The target is the Group-specific protein from Bacillus.

Target sequence: MDKIVTTHVGLVNGKVHIFQMSLEEFLDKVVAADGCFREGLIRFNDILINPEHIVSVQQVSSVRTRRPSRMIE

Starting binder sequence: NEEEEEEEEEEIIIIRIIINNRGGGSIKIIISSSSGGSYEFELKGPKSKRAKRARFFFEIRRVLRDVFSEEAIEAIISIIRSVIEALEEAQ

Backbone model:
């Protein structure tokens, strides 16, 4: 079962960036091994993010499942 | 003797997990589907304890058991648990 996962990052200025990665992947890039945000700007392709400016993070996942249905043909 | 054939349809379930970085780190979960409506859960507090998380997942299972299959519920729970664990590792 394939899952579609995106992470939506909201900044203090109201901008929202959408990344094609899980929340875990995003946190691995912005949080240092000691649990603190990495200092300075973090680059995601052509976007620079200051972790201290992040106010919200949203993971959006979709799951496909099966359920019974009836069809008359 | 008649046999009924049932065709299975694909159901898409969207799980939105929203983490606010202000006000103590609340986690809000919105679960919706193409056929089953929308359900909202919230885990409040700056840090969740293991017992509080267990009750949270029990409540989600209790609400969803009449809506989704057990397989779908376990997939939903797995996704939510993975996010919560990632947040704990980031602290």
């Amino acid at each position: 079962m394939d899952k579609i996962v995106t992470t939506h990052v909201g900044l203090v200025n109201g901008k929202v960036h959408i990344f094609q990665m899980s929340l875990e992947e995003f946190l691995d890039k912005v949080v240092a091994a000691d649990g603190c945000f990495r200092e300075g700007l973090i680059r995601f392709n052509d976007i620079l993010i200051n972790p201290e400016h992040i106010v919200s993070v949203q993971q959006v996942s979709s799951v496909r499942t099966r359920r019974p249905s009836r069809m008359i043909e | 003797n008649e046999e009924e054939e049932e065709e299975e349809e694909e159901e898409i379930i969207i799980i939105r997990i929203i983490i606010n970085n202000r006000g103590g780190g609340s986690i809000k979960i919105i679960i919706s589907s193409s056929s089953g409506g929308s359900y909202e859960f919230e885990l409040k507090g700056p840090k969740s304890k293991r017992a509080k998380r267990a009750r949270f997942f029990f409540e989600i299972r209790r609400v969803l058991r009449d809506v989704f299959s057990e397989e779908a519920i376990e997939a939903i729970i797995s996704i939510i648990r993975s996010v919560i664990e990632a947040l704990e590792e980031a602290q």

All structures and binding outcomes here came from prediction, and none was measured.

## Variant 1: I17V/N21R

Binder I17, in the first strand, paired its backbone with target Q59. N21, in the following loop, lay against target V55 and hydrogen-bonded to the backbones of I54 and V55.

Swapped into the starting design, I17V/N21R was predicted to boost binding, and the variant became the template. Those backbone bonds survived, while R21 also reached target F37 and the backbone of P51. Arginine's long stem and polar tip plausibly suited this mixed surface, though neither edit was tested alone.

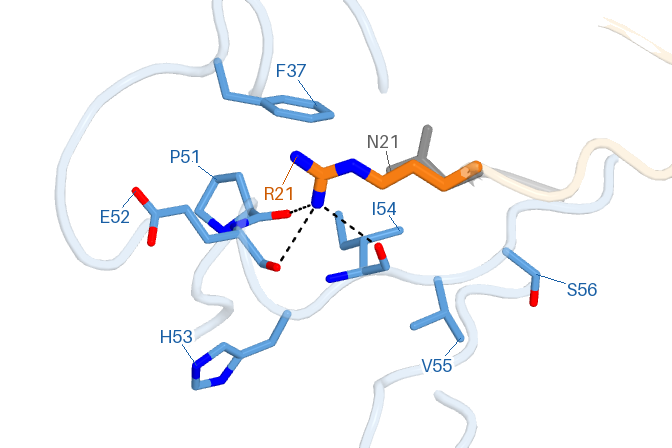
N21R near target F37, P51, I54 and V55, with the old side chain gray, the new one orange and target residues blue. Dashes in these pictures mark polar contacts in a single prediction; the text goes by what most predictions agree on, which may be fewer bonds.

## Variant 2: I19L/N20D

Further along the strand, I19 paired with target V57, and N20 only grazed V55 and S56.

Computed binding was essentially unaltered, so the template stayed. L19 kept the pairing, which needs only main-chain atoms, and D20 settled against target S56 to no evident benefit.

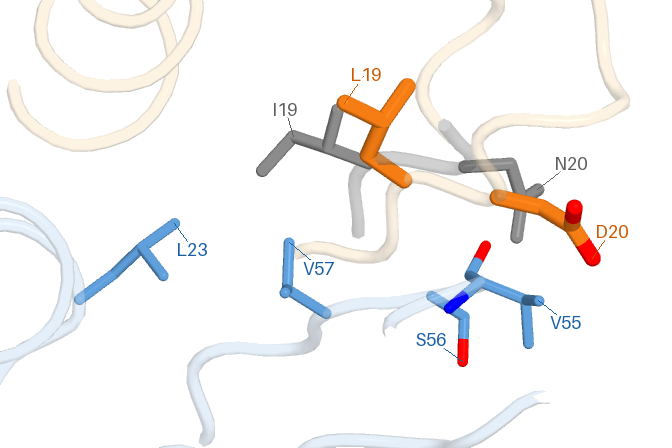
I19L/N20D beside target L23, V55, S56 and V57.

## Variant 3: E10M/R16D

Strand residue E10 formed a salt bridge with target R64. R16 hydrogen-bonded to target Q58 and lay across it and V60.

With E10M/R16D in place, predicted binding fell sharply, and both edits were dropped. The binder could not be placed reliably, so there were no new contacts to read. Methionine cannot form a salt bridge and aspartate lacks arginine's reach, so either loss could have been responsible.

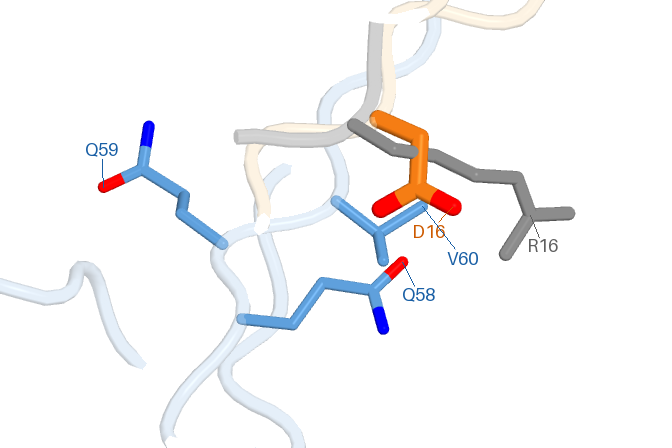
R16D overlaid on the earlier pose, near target Q58, Q59 and V60.

## Variant 4: E6L/A90I

E6, in a loop before the strand, had no consistent partner. A90, near the binder's C-terminus, touched target L27.

This binder was predicted to grip the target better and became the template. L6 merely brushed target S69, but I90 covered both L27 and V31, and neighbouring Q91 gained a backbone hydrogen bond to target G35. The larger side chain at 90 probably filled that hydrophobic patch better than alanine had.

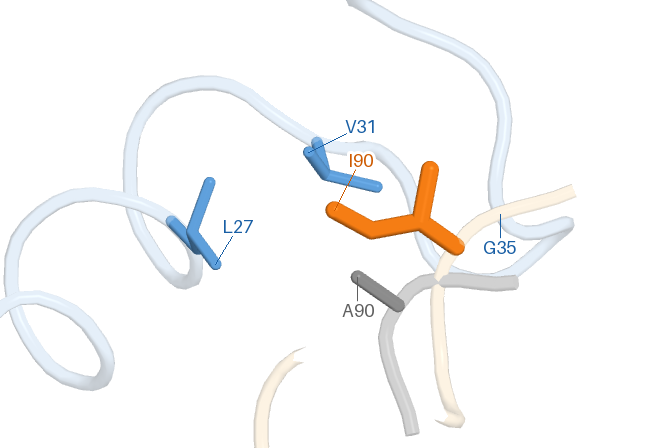
A90I near target L27, V31 and G35.

## Variant 5: R21S/I79S

In the template, R21 hydrogen-bonded to the target backbone at P51, E52, I54 and V55. I79, in the second helix, rested on target K3 and S61.

The variant was expected to bind far less readily and was set aside. S21 held only V55, and S79 scarcely reached the target. Binder Q91 also let go of G35, and binder E89 sat near the like-charged target E24. Shrinking both side chains likely loosened the loop and helix together.

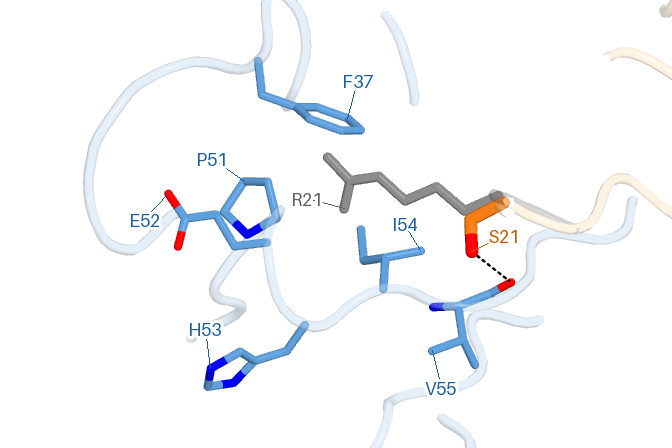
R21S near target F37, P51, E52, I54 and V55.

## Variant 6: E9Y/E10T

E9 paired with the backbone of target R67 and touched S69, while E10 held the salt bridge to R64.

Introducing E9Y/E10T was predicted to impair binding severely, and the template was retained. This end of the strand slipped in register: binder E7, Y9 and E11 now paired with target R67, T65 and V63. T10 lay against target S62, and binder E8 took over R64. That handover suggested the arginine's need for an acidic partner helped set the register, although the tyrosine may also have contributed.

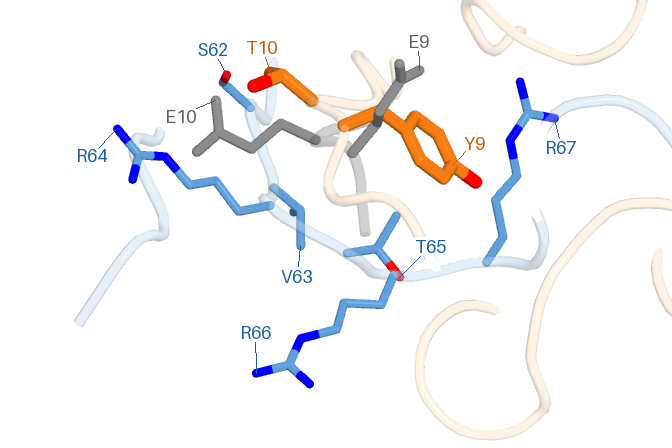
E9Y/E10T with the old binder overlaid on the new pose, along target S62 to R67.

## Variant 7: I13M/I14L

Midway along the strand, I13 paired with target V63 and I14 leaned on S62.

The computation gave much weaker binding, so neither edit was kept. M13 added side-chain contact with target V63 and L14 with V60, while binder E11 lost touch with R67 and R21 with E52. The local contacts hardly explained so large a drop. Removing adjacent β-branched residues, which favor strands, may have destabilized this segment.

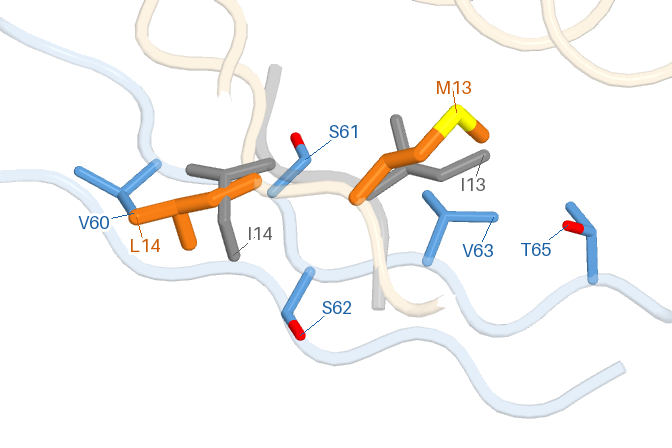
I13M/I14L near target V60, S62, V63 and T65.

## Variant 8: I13G/R21Y

I13 supplied the backbone pairing with target V63, and R21 bonded to the backbone between P51 and V55.

With these edits in place, modelled binding fell steeply, and they were discarded. No trustworthy pose emerged. Glycine is a poor strand former and tyrosine cannot reproduce arginine's flexible reach, but their effects could not be separated.

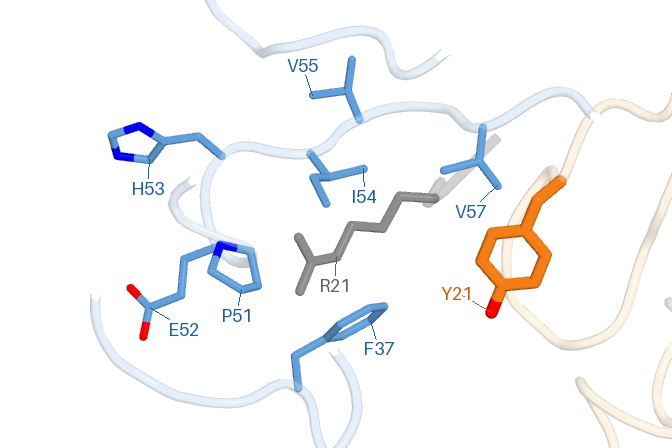
R21Y overlaid on the earlier pose, near target F37, P51, I54 and V55.

## Variant 9: I19L/V83A

I19 both paired with and pressed against target V57. V83, in the second helix, contacted Q59.

The resulting binder was predicted to grip better and took over as the template. L19 kept the pairing, A83 only skimmed target L23 and Q59, and binder I90 now reached F37. R21 gave up its bonds to P51 and E52, so those appeared dispensable. Since I19L had been neutral alongside N20D, the smaller residue at 83 may have let the helix settle, but this was not tested alone.

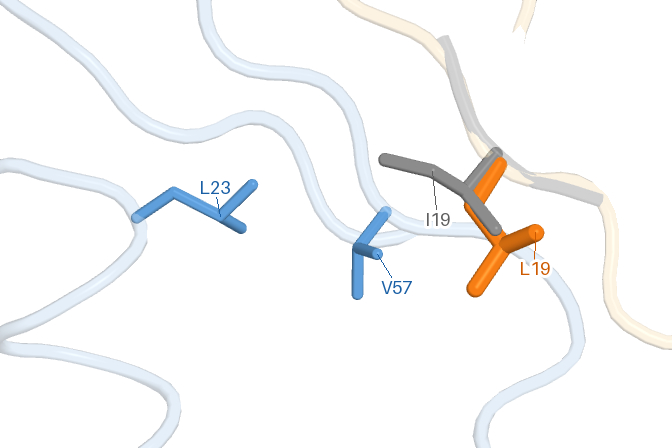
I19L beside target L23 and V57.

## Variant 10: E8L/S69T

Strand residue E8 lay against target R66. The binder's own S69, in a loop, had no lasting target contact.

This variant was expected to bind as before, and the template stood. L8 still touched R66 and binder T69 stayed clear of the target, though binder I15 lost side-chain contact with S61. The charge at position 8 seemed unnecessary.

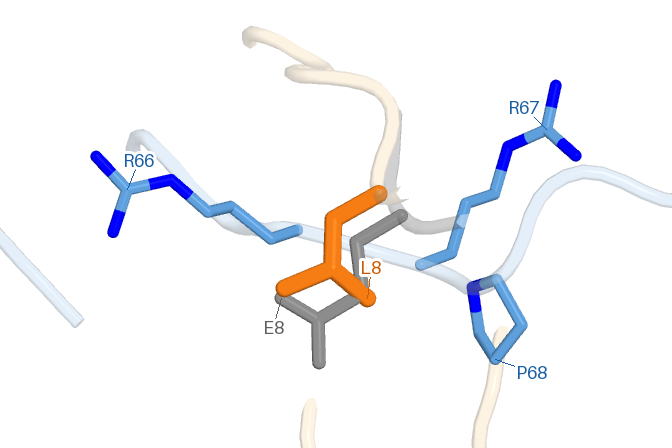
E8L near target R66, R67 and P68.

## Variant 11: E7P/E89L

E7 opened the strand with a backbone bond to target S69, and helical E89 just brushed G35.

Swapped into the template, E7P/E89L did not appreciably alter predicted binding and was not adopted. P7 kept the bond, presumably through its carbonyl, since proline has no amide hydrogen. L89 reached target L27 and binder A86 reached L23, but I15 came off S61, and the added hydrophobic contact brought no net gain.

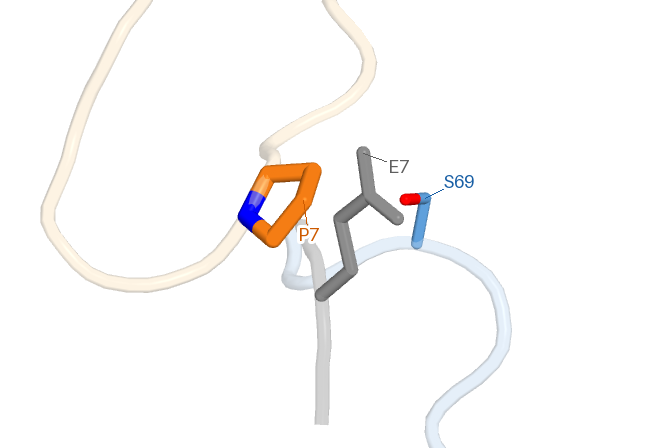
E7P with the old binder overlaid on the new pose, beside target S69.

## Variant 12: E8L/A72Q

E8 rested on target R66, while A72, in the second helix, made glancing contact with M1.

Computed binding was about the same, leaving the template unchanged. L8 now skirted target R67 to S69, and Q72 lightly touched T65 and R67. Both positions appeared too peripheral here to matter much.

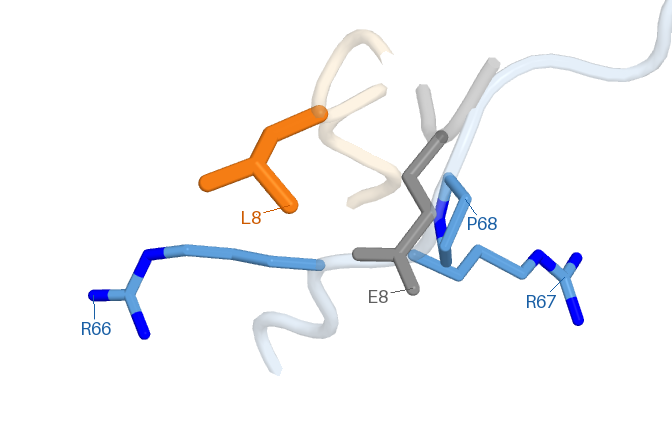
E8L beside target R66, R67 and P68.

## Variant 13: I13L/A72Q

I13 paired with target V63, and A72 was only marginally in contact with M1.

With I13L/A72Q in place, predicted binding stayed level, and the edits were not carried forward. L13 preserved the pairing and both new side chains met target T65, while binder I15 and E71 lost side-chain contact with S61 and M1 respectively. Position 13 thus seemed not to require β-branching, at least with I14 intact.

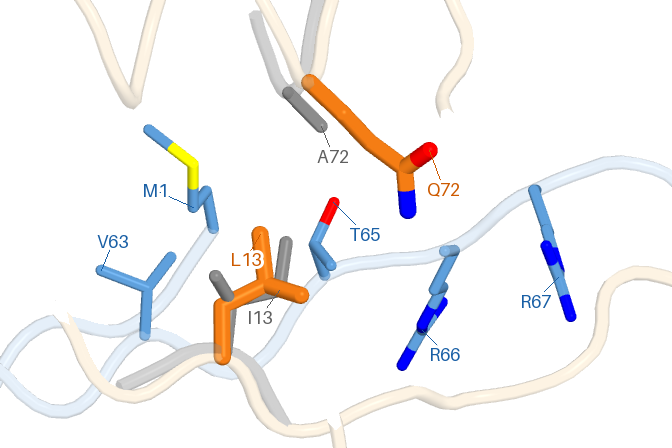
I13L/A72Q near target M1, V63, T65 and R67.

## Variant 14: L6E/E8D

L6 had no regular target partner, and E8 lay on R66.

This binder was predicted to grip about equally well, so the template remained. The restored E6 found no partner either, and D8 only grazed target R67 and S69. The harmless reversal at position 6 supported A90I as the likelier source of the gain in variant 4.

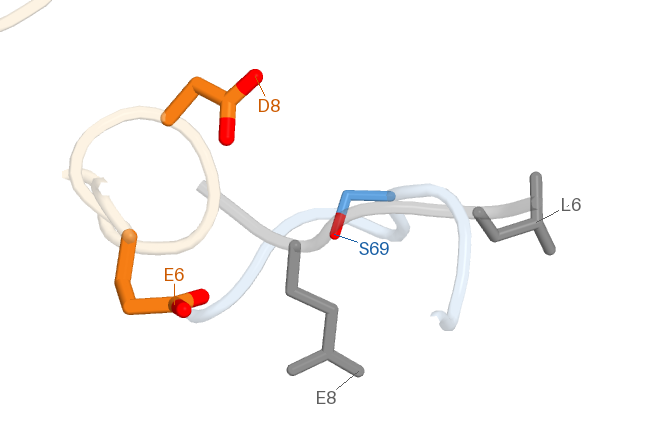
L6E/E8D with the old binder overlaid on the new pose, near target S69.

## Variant 15: E8L/S35F

E8 contacted target R66, and the binder's loop residue S35 hydrogen-bonded to R67.

The variant was expected to bind much as before and was not kept. L8 lay against target R67 and P68, and F35 against R67. An aromatic ring can sit favorably on arginine, which may have offset the lost hydrogen bond.

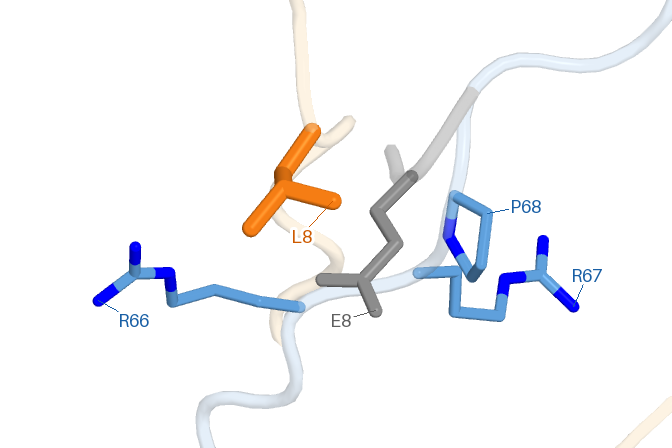
E8L next to target R66, R67 and P68.

## Variant 16: I15A/R16Q

I15 paired with target S61 and also touched it with its side chain. R16 hydrogen-bonded to Q58 and spanned Q58 and V60.

Placed in the template, I15A/R16Q was predicted to impair binding greatly and was rejected. A15 kept only the backbone pairing. Q16 retained the hydrogen bond and V60 but no longer lay along Q58, while binder R22 gained contact with V55. Because I15 had lost its S61 contact harmlessly in other variants, alanine's weaker strand preference or the loss of arginine seemed the likelier cause.

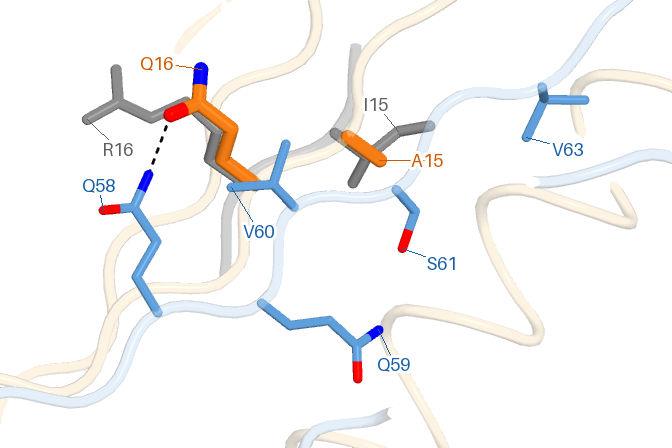
I15A/R16Q near target Q58, V60, S61 and V63.

## What the predictions favor

The best design was variant 9, carrying E6L/I17V/I19L/N21R/V83A/A90I and predicted, in a confident pose, to bind far better than the start.

Final binder sequence: NEEEELEEEEEIIIIRVILNRRGGGSIKIIISSSSGGSYEFELKGPKSKRAKRARFFFEIRRVLRDVFSEEAIEAIISIIRSAIEALEEIQ

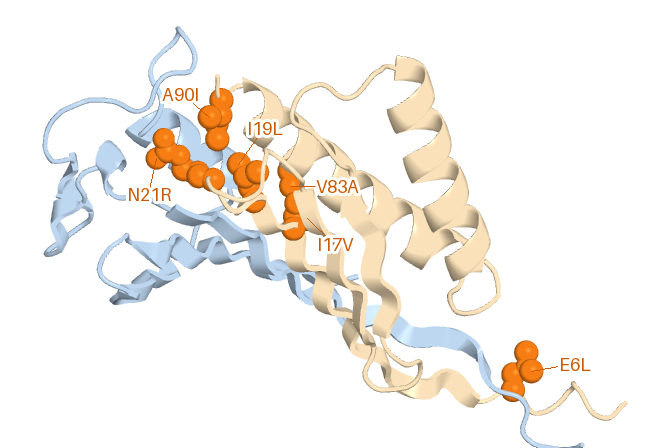
The final complex, with the target pale blue, the binder pale orange and side chains changed from the start as orange spheres.

The predictions favor a binder that extends the target's sheet, pairing the backbone of binder positions 7 to 21 with target S69 back to V55. Along that strand they favor glutamate at 10 facing target R64, arginine at 16 over Q58 and V60, and substantial aliphatic residues at 13 to 15, with β-branching perhaps important at 14. Beyond it, they favor arginine at 21 reaching target F37 and I54, isoleucine at 79 against K3 and S61, a small residue at 83, and a large hydrophobic one at 90 on L27 and F37. Because edits came in pairs, each individual preference remains an inference.

Binder positions 6 to 8, 20, 35, 69, 72 and 89 tolerated the changes tried. The predictions argue against removing the acid at 10, replacing either arginine, putting glycine or alanine at 13 or 15, swapping both isoleucines at 13 and 14, or making 79 small and polar.